# Mutating an antibody against SdhE

The target was the FAD assembly factor SdhE from Alphaproteobacteria: MPESRDQRIRRLIYRSAYTGTRETDKLLGAFAREFLPVMDDAELTAYEDMLDYGDPDIWGWTSGQVELPDDINNSALDRLIAWVRSNPAL

The starting binder was an antibody Fv: VH: QVQLQESGPGLVAPSQSLSITCTVSGFSLSSSIVNWVRQPPGKGLEWLGMILPNGRAEYNSALKSRLSISKDNSKSQVFLKMNSLHTDDTARYYCARDNMFVFDYWGQGTTLTVSS VL: DIVLTQSPASLSASVGETVTITCRASGNISWHFAWYQQKQGKSPQLLVYYVSDLADGVPSRFSGSGSGTQYSLKINSLQPEDFGSYYCQHTYDTPFTFGGGTKLEIK

The predicted pose of the binder on its target:
Amino acid sequence: MPESRDQRIRRLIYRSAYTGTRETDKLLGAFAREFLPVMDDAELTAYEDMLDYGDPDIWGWTSGQVELPDDINNSALDRLIAWVRSNPAL
Amino acid sequence: QVQLQESGPGLVAPSQSLSITCTVSGFSLSSSIVNWVRQPPGKGLEWLGMILPNGRAEYNSALKSRLSISKDNSKSQVFLKMNSLHTDDTARYYCARDNMFVFDYWGQGTTLTVSS
Amino acid sequence: DIVLTQSPASLSASVGETVTITCRASGNISWHFAWYQQKQGKSPQLLVYYVSDLADGVPSRFSGSGSGTQYSLKINSLQPEDFGSYYCQHTYDTPFTFGGGTKLEIK
Repeated sequence: MPESRDQRIRRLIYRSAYTGTRETDKLLGAFAREFLPVMDDAELTAYEDMLDYGDPDIWGWTSGQVELPDDINNSALDRLIAWVRSNPAL
Repeated sequence: QVQLQESGPGLVAPSQSLSITCTVSGFSLSSSIVNWVRQPPGKGLEWLGMILPNGRAEYNSALKSRLSISKDNSKSQVFLKMNSLHTDDTARYYCARDNMFVFDYWGQGTTLTVSS
Repeated sequence: DIVLTQSPASLSASVGETVTITCRASGNISWHFAWYQQKQGKSPQLLVYYVSDLADGVPSRFSGSGSGTQYSLKINSLQPEDFGSYYCQHTYDTPFTFGGGTKLEIK
């Protein structure tokens, strides 16, 4: 049976909060809880694709330690980076 | 199918260390979170910590200085170690599987008594 | 840490009555909320998850509800096998704290 939207959101939040380092899990968990409930299917797919980059790459890009490569085009990652940069208390 | 079973020493003296083993079957520790919970006699449930699929552990901050959680995926075993035991650590200790933010399967628990 | 304040701490009721147990969170926990039942001398068992979803084998006389910081477990038409202790829990953020428990005794 196809996964419902609510089931998908719960799965992606779980994957965000409990799959990596403590720092990345806290960051992705907070973002996912806030934004996934209001994303449409295309946005959720972009987010799921972003998780497949892996924690070291996501952390490097969001922390500013690594420059985002020109060939990475993912709307969810762009939102995450912007969110992190506008919320320095994170 | 899914089962968890705790085993431990039963009785331990104060200031010594506890080591409890949770043996699991019907699921893989490489893809599942396991939580530890304790219950003092006649009292409520206290979350102690968890072990993530990648081997990282998280702890209740009140007990973090005394706790260590580890696992051996190939043996399907999770280990709880607690140092510097007090009589207040007397409790029944449970392991439970975490399934998407829900503790859906619990072991029978094992009783630890801390007494001189 | 998010604290769950569960009430009442104990409750006596007759078979056939409807009872409600409440759990208040010190912060918003969204849908990261569950109820566990623990019968005397047994391990806790999952009763309700994601606020209102019944675990497998749980009778429909149990229902969970709530949002934000206020949550309830309702037991309609109380049966003798329902006596025991009930615990709420959140899994929003660590530590995954439990409520203090409610001991349900049948008159």

The site combined a helical stretch of SdhE (Arg10, Arg11, Ile13, Tyr14, Ala17), the loop from Tyr18 to Thr21, and the helical residues Arg22, Asp25 and Arg33. Antibody residues are marked HC or LC for heavy or light chain and numbered sequentially along each. Unmarked residues belong to the target.

All structures and outcomes here were computed, and none was measured experimentally. Each mutant was built on, and compared with, the baseline, meaning the best design up to that point.

## HC Asn54 to Asp, HC Phe101 to Leu, LC Tyr92 to Arg

HC Asn54 hydrogen-bonded to the Gly20 backbone, and HC Phe101 packed against Ile13, Tyr14 and Tyr18. LC Tyr92 rested on Arg33 and hydrogen-bonded to it through its own backbone.

The mutant ranked far worse, with no reliable model of the complex. Losing a side-chain hydrogen-bond donor, shrinking a hydrophobic contact and placing a positive charge near Arg33 could each have contributed.

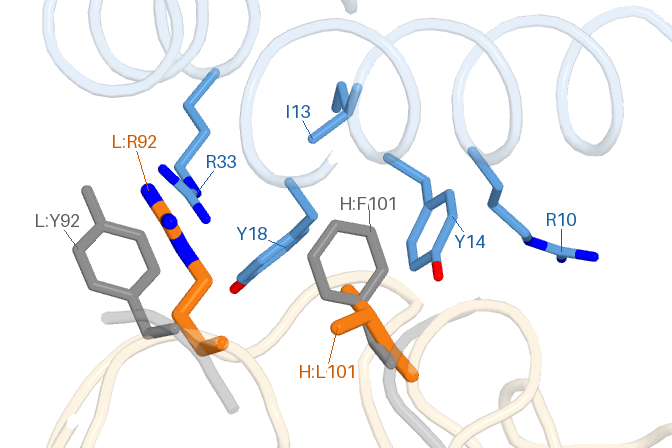
HC Phe101 to Leu and LC Tyr92 to Arg near Ile13, Tyr14, Tyr18 and Arg33, with old side chains gray, new ones orange and target residues blue. In every panel, a dashed line is a polar contact in that particular model; only those that persist from model to model count as bonds in the text.

## HC Arg56 to Trp, HC Glu58 to Trp, LC Tyr50 to Trp

HC Arg56 formed a salt bridge with Asp25, hydrogen-bonded to the Gly20 backbone and lay against Thr21 and the like-charged Arg22. HC Glu58 paired with Arg22, while LC Tyr50 touched Arg10.

These substitutions were computed to be highly unfavorable, and the binding mode became uncertain. Tryptophan cannot form either salt bridge, and its bulk may have suited this polar patch poorly.

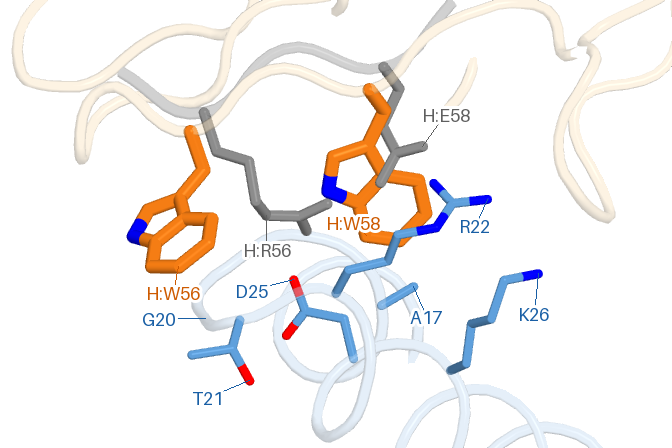
HC Arg56 to Trp and HC Glu58 to Trp beside Gly20, Thr21, Arg22 and Asp25.

## HC Met100 to Glu, LC His32 to Phe, LC Asp93 to Glu

HC Met100 lay against Arg10, Arg11 and Tyr14. LC His32 grazed Ile13 and Arg33, and LC Asp93 had no consistent contact.

This mutant ranked better and became the baseline. LC Phe32 packed on Ile13, a plausible hydrophobic gain. HC Glu100 kept Arg11 and Tyr14 but formed no salt bridge, and LC Glu93 stayed clear of the target. No one substitution could be given the credit.

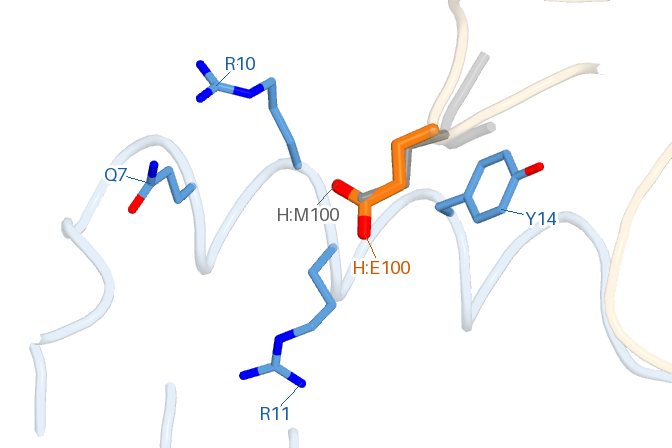
HC Met100 to Glu among Arg10, Arg11 and Tyr14.

## HC Ile33 to Tyr, HC Asp98 to Leu

HC Ile33 packed against Tyr14 and Tyr18. HC Asp98 hydrogen-bonded to Tyr14 through both its backbone and its side chain.

The pair was predicted to diminish binding sharply and gave no dependable structure. A leucine side chain cannot hydrogen-bond, and another ring may have crowded the target's two tyrosines.

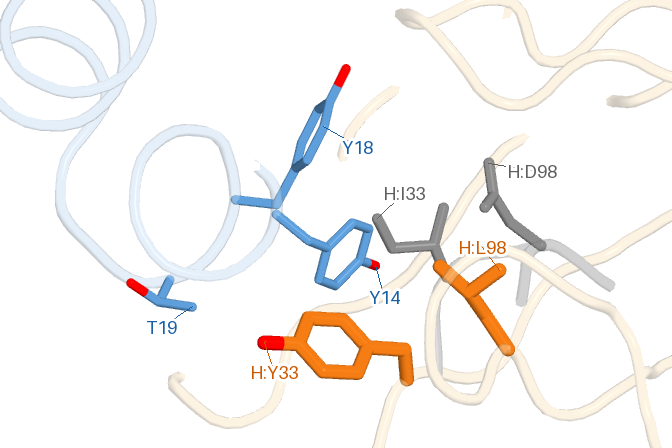
HC Ile33 to Tyr and HC Asp98 to Leu beside Tyr14 and Tyr18.

## HC Glu100 to Met, LC Thr94 to Leu, LC Phe96 to Val

HC Glu100 touched Arg11 and Tyr14. LC Phe96 packed on Tyr18, which LC Thr94 only brushed.

The ranking was essentially unchanged, so the baseline stayed. HC Met100 regained Arg10, LC Leu94 still only brushed Tyr18, and LC Val96 fell out of contact. Unless opposing effects cancelled, neither the HC Glu100 charge nor the LC Phe96 ring was essential.

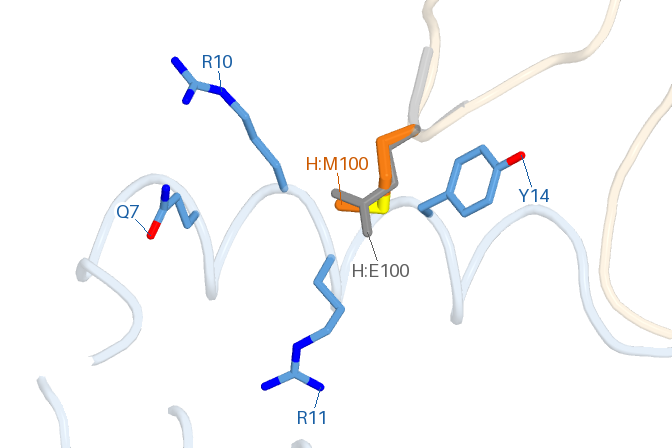
HC Glu100 to Met near Arg10, Arg11 and Tyr14.

## HC Leu52 to Ala, HC Arg56 to His, HC Phe101 to Gln

HC Leu52 leaned on Tyr18, HC Arg56 reached from Gly20 to Asp25, and HC Phe101 covered Ile13 and both tyrosines.

The mutant ranked worse. HC Ala52 hardly reached Tyr18, HC His56 kept only Arg22, and HC Gln101 kept only Tyr18. HC Asp98 also lost its bonds to Tyr14. New contacts, including hydrogen bonds from the HC Ser31 backbone to Tyr14 and from LC Trp31 to Asp6, apparently did not compensate.

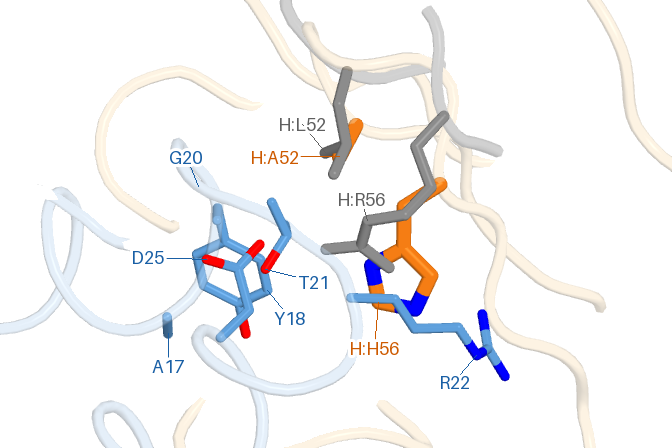
HC Arg56 to His and HC Leu52 to Ala near Tyr18, Gly20, Arg22 and Asp25.

## HC Glu100 to Gln, HC Phe101 to Leu, LC Phe32 to Tyr

HC Glu100 contacted Arg11 and Tyr14, while HC Phe101 packed on both tyrosines and shared Ile13 with LC Phe32.

The combination was computed to be unfavorable. LC Tyr32 added packing on Arg10 and a hydrogen bond to its backbone, but HC Gln100 made only glancing contacts and HC Leu101 lost Ile13. HC Asp98 again lost its bonds to Tyr14, suggesting that they depended on neighboring residues.

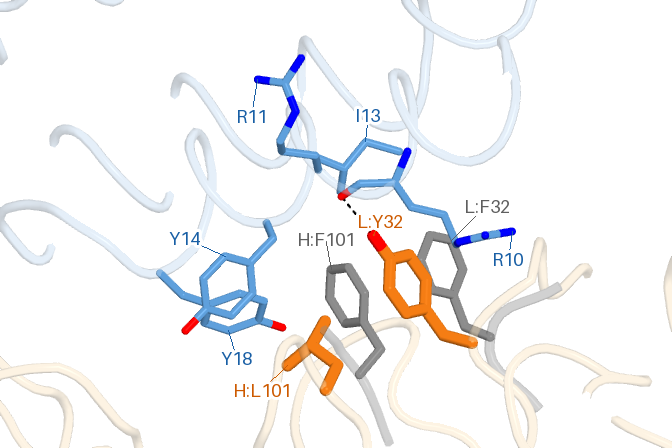
HC Phe101 to Leu and LC Phe32 to Tyr around Arg10, Ile13, Tyr14 and Tyr18.

## LC Val51 to Ala, LC Phe96 to Ile

LC Val51 made no regular contact with the target, and LC Phe96 sat against Tyr18.

These substitutions were predicted to boost binding and were carried forward. Neither new residue touched the target consistently, although LC Phe32 now also packed on Arg33. The contacts did not clearly explain the gain, which may have been indirect.

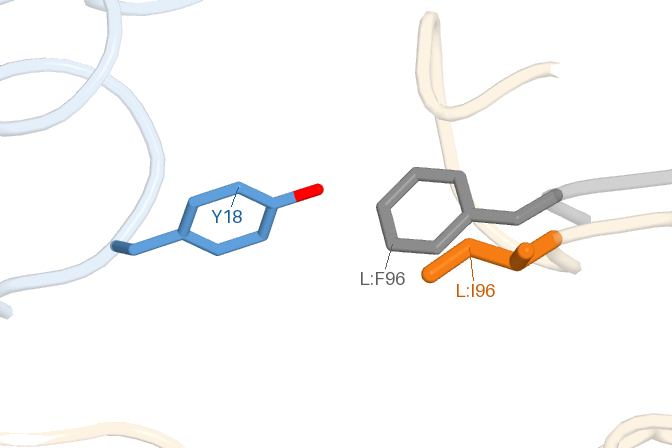
LC Phe96 to Ile, shown with Tyr18.

## HC Asp98 to Leu, LC Trp31 to Val

HC Asp98 both hydrogen-bonded to and packed on Tyr14, while LC Trp31 lay against Arg10.

The mutant ranked far below the baseline. HC Leu98 kept the packing and backbone bond but lost the side-chain bond, and LC Val31 no longer reached Arg10. The two losses probably outweighed a new bond from the LC Thr91 backbone to Tyr18.

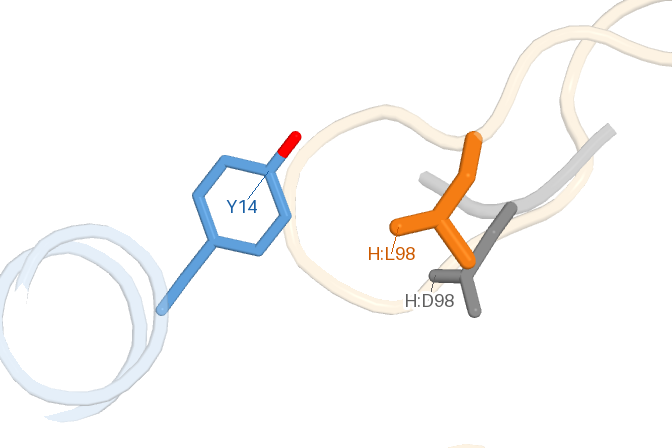
HC Asp98 to Leu next to Tyr14.

## HC Ile33 to Phe, LC Tyr92 to Thr

HC Ile33 touched both target tyrosines, and LC Tyr92 held Arg33 through packing and a backbone hydrogen bond.

The prediction was strongly unfavorable, with no trustworthy placement of the antibody. A ring replacing HC Ile33 may again have been too bulky, though losing the LC Tyr92 ring could also have mattered.

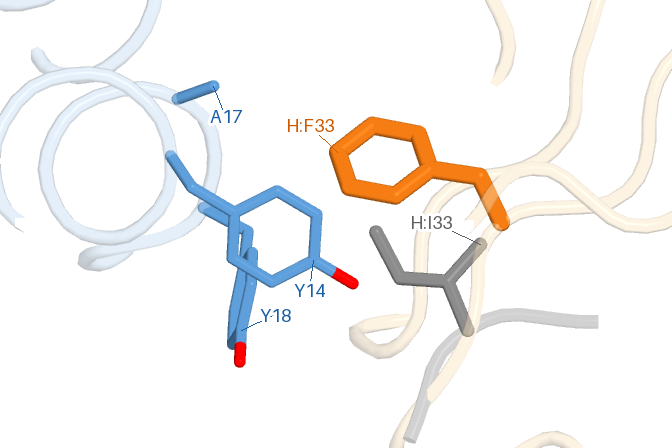
HC Ile33 to Phe near Tyr14, Ala17 and Tyr18.

## HC Ile33 to Gln, HC Met50 to Lys, HC Glu100 to Asn

HC Ile33 and HC Met50 both packed on Tyr18. HC Ile33 also touched Tyr14, as did HC Glu100, which lay beside Arg11.

This mutant ranked much worse, and its pose was unresolved. Surrounding Tyr18 with polar and charged groups likely spoiled a hydrophobic pocket.

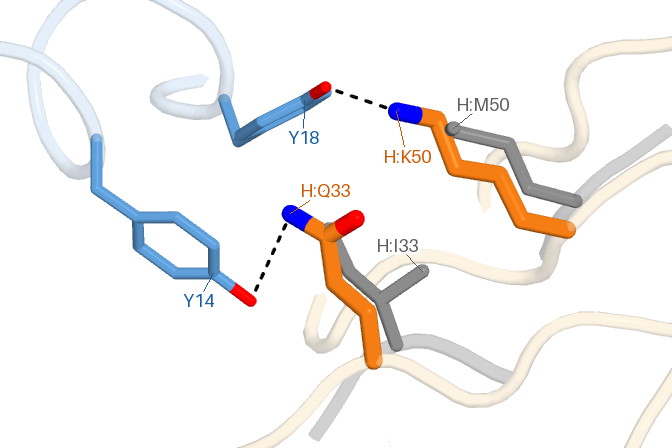
HC Ile33 to Gln and HC Met50 to Lys beside Tyr14 and Tyr18.

## HC Ser32 to Tyr, HC Asn99 to Asp, HC Phe103 to Trp

HC Asn99 skimmed Tyr14, while HC Ser32 and HC Phe103 had no lasting target contacts.

The mutant ranked better and replaced the baseline. The new residues touched no more than the old ones. Elsewhere, LC Tyr92 lost its backbone bond to Arg33, and HC Lys64 came near the like-charged Arg22. None of this explained the improvement. Better loop support or added negative charge facing an arginine-rich helix were only possibilities.

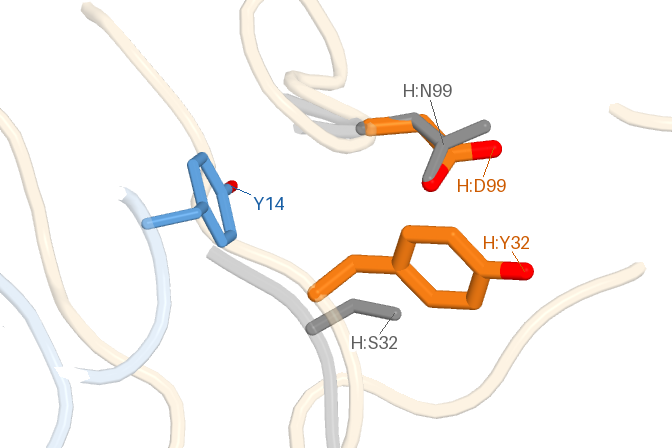
HC Asn99 to Asp and HC Ser32 to Tyr, shown with Tyr14.

## HC Ile33 to Thr, LC Trp31 to Phe, LC Glu93 to Asp

HC Ile33 sat against Tyr14 and Tyr18, LC Trp31 against Arg10, and LC Glu93 just within reach of Arg33.

Predicted binding diminished. HC Thr33 hydrogen-bonded to Tyr14, LC Phe31 spread across Ile9, Arg10 and Ile13, and LC Asp93 formed a salt bridge with Arg33. However, HC Asp98 lost its bonds and packing with Tyr14, which perhaps cost more than these additions supplied.

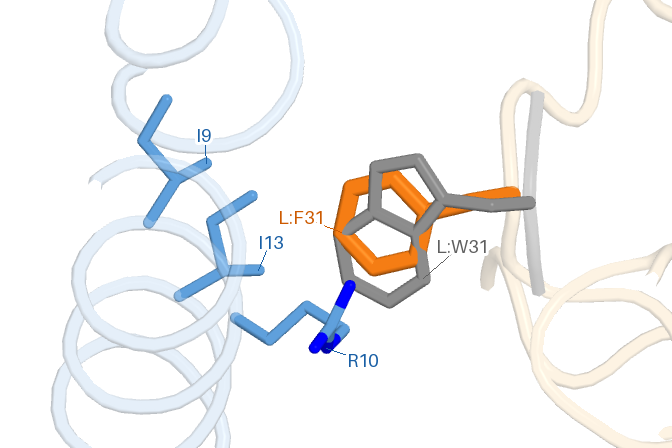
LC Trp31 to Phe against Ile9, Arg10 and Ile13.

## HC Ile33 to Val, HC Glu100 to Arg, LC Tyr92 to Gly

HC Ile33 packed on the two tyrosines, HC Glu100 on Arg11 and Tyr14, and LC Tyr92 on Arg33.

The set was computed to be very unfavorable. HC Val33 kept both contacts, but HC Arg100 lost Arg11, possibly through repulsion, and LC Gly92 offered Arg33 only a backbone bond. Although LC Trp31 and LC Phe32 gained contacts, HC Asp98 lost its side-chain bond and packing with Tyr14.

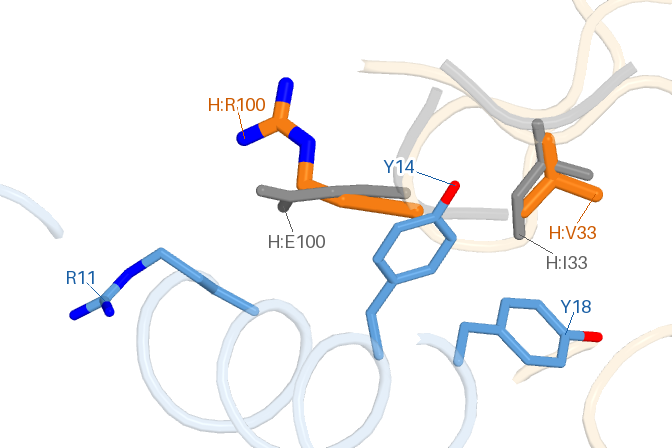
HC Ile33 to Val and HC Glu100 to Arg near Arg11, Tyr14 and Tyr18.

## HC Asn54 to Ser, HC Asp98 to Asn, LC Phe32 to Met

In this baseline, HC Asn54 hydrogen-bonded to the backbones of both Thr19 and Gly20. HC Asp98 held Tyr14, and LC Phe32 spanned Ile13 and Arg33.

The ranking fell steeply. HC Ser54 lost contact, HC Asn98 kept only the backbone bond, and LC Met32 lost Ile13. Modest substitutions had apparently loosened three parts of the interface at once.

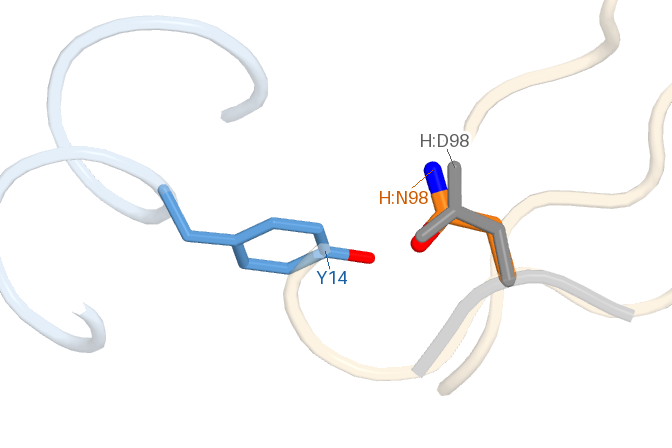
HC Asp98 to Asn beside Tyr14.

## HC Arg56 to Lys, HC Glu58 to Asp, LC Tyr92 to Ile

HC Arg56 and HC Glu58 formed salt bridges with Asp25 and Arg22, respectively, while LC Tyr92 packed on Arg33.

A large drop in binding was predicted. LC Ile92 kept Arg33 and added a backbone bond, but both salt bridges vanished. HC Lys56 contacted Gly20 and Thr21 instead, HC Asp58 sat near the like-charged Asp25, and HC Asn54 lost its bonds. Side-chain reach and shape seemed to matter as well as charge.

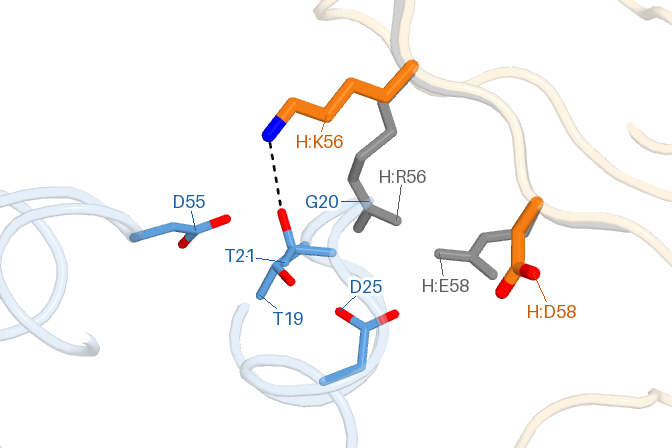
HC Arg56 to Lys and HC Glu58 to Asp near Gly20, Thr21 and Asp25, with the old binder laid onto the new pose.

## HC Asn54 to Gly, LC Phe32 to His

HC Asn54 bonded to the Thr19 and Gly20 backbones, and LC Phe32 packed on Ile13 and Arg33.

This mutant ranked far worse and yielded no credible complex. Histidine had been compatible with a pose in the starting design, which cast suspicion on the lost HC Asn54 amide, though neither substitution was tested alone.

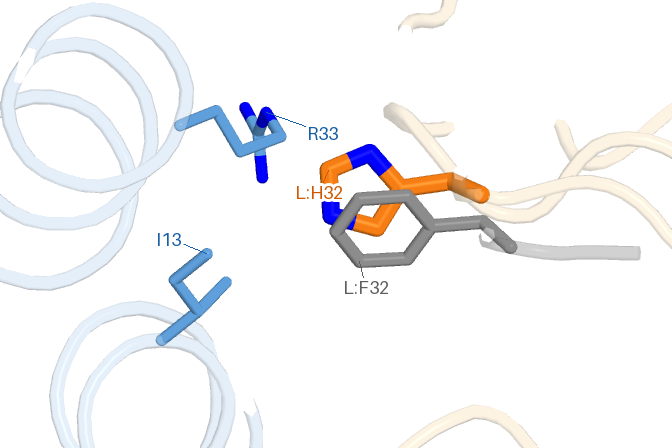
LC Phe32 to His near Ile13 and Arg33.

## The final design

The best design ranked far above the start and had a confidently predicted interface: VH: QVQLQESGPGLVAPSQSLSITCTVSGFSLSSYIVNWVRQPPGKGLEWLGMILPNGRAEYNSALKSRLSISKDNSKSQVFLKMNSLHTDDTARYYCARDDEFVWDYWGQGTTLTVSS VL: DIVLTQSPASLSASVGETVTITCRASGNISWFFAWYQQKQGKSPQLLVYYASDLADGVPSRFSGSGSGTQYSLKINSLQPEDFGSYYCQHTYETPITFGGGTKLEIK

It carried HC Ser32 to Tyr, Asn99 to Asp, Met100 to Glu and Phe103 to Trp, along with LC His32 to Phe, Val51 to Ala, Asp93 to Glu and Phe96 to Ile.

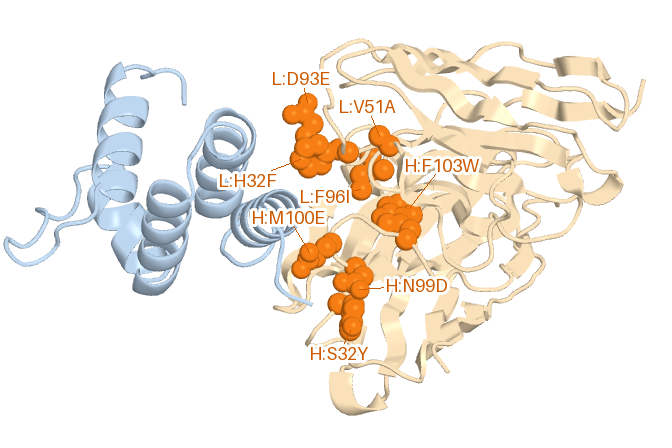
The final complex, with the target pale blue, the binder pale orange and side chains that differ from the start as orange spheres.

## What SdhE wants from a binder

Substitutions always came in groups, so preferences at single positions remain inferences. The predictions favored a hydrophobic surface around Tyr14 and Tyr18, built from aliphatic HC Ile33, HC Met50 and HC Leu52 and aromatic HC Phe101. They also favored the HC Asp98 carboxylate on Tyr14, since every mutant that lost this hydrogen bond ranked worse.

Further along the site, they favored the HC Asn54 amide on the loop backbone and the long, charged HC Arg56 and HC Glu58 opposite Asp25 and Arg22. Aromatic LC Trp31 and LC Tyr50 covered Arg10, LC Phe32 met Ile13, and LC Tyr92 lay on Arg33.

The predictions argued against rings or polar groups in place of HC Ile33, a positive charge beside Arg11, and even conservative swaps in the salt bridges. They favored leaving this core intact and varying its surroundings, because extra contacts did not rescue mutants that disturbed it.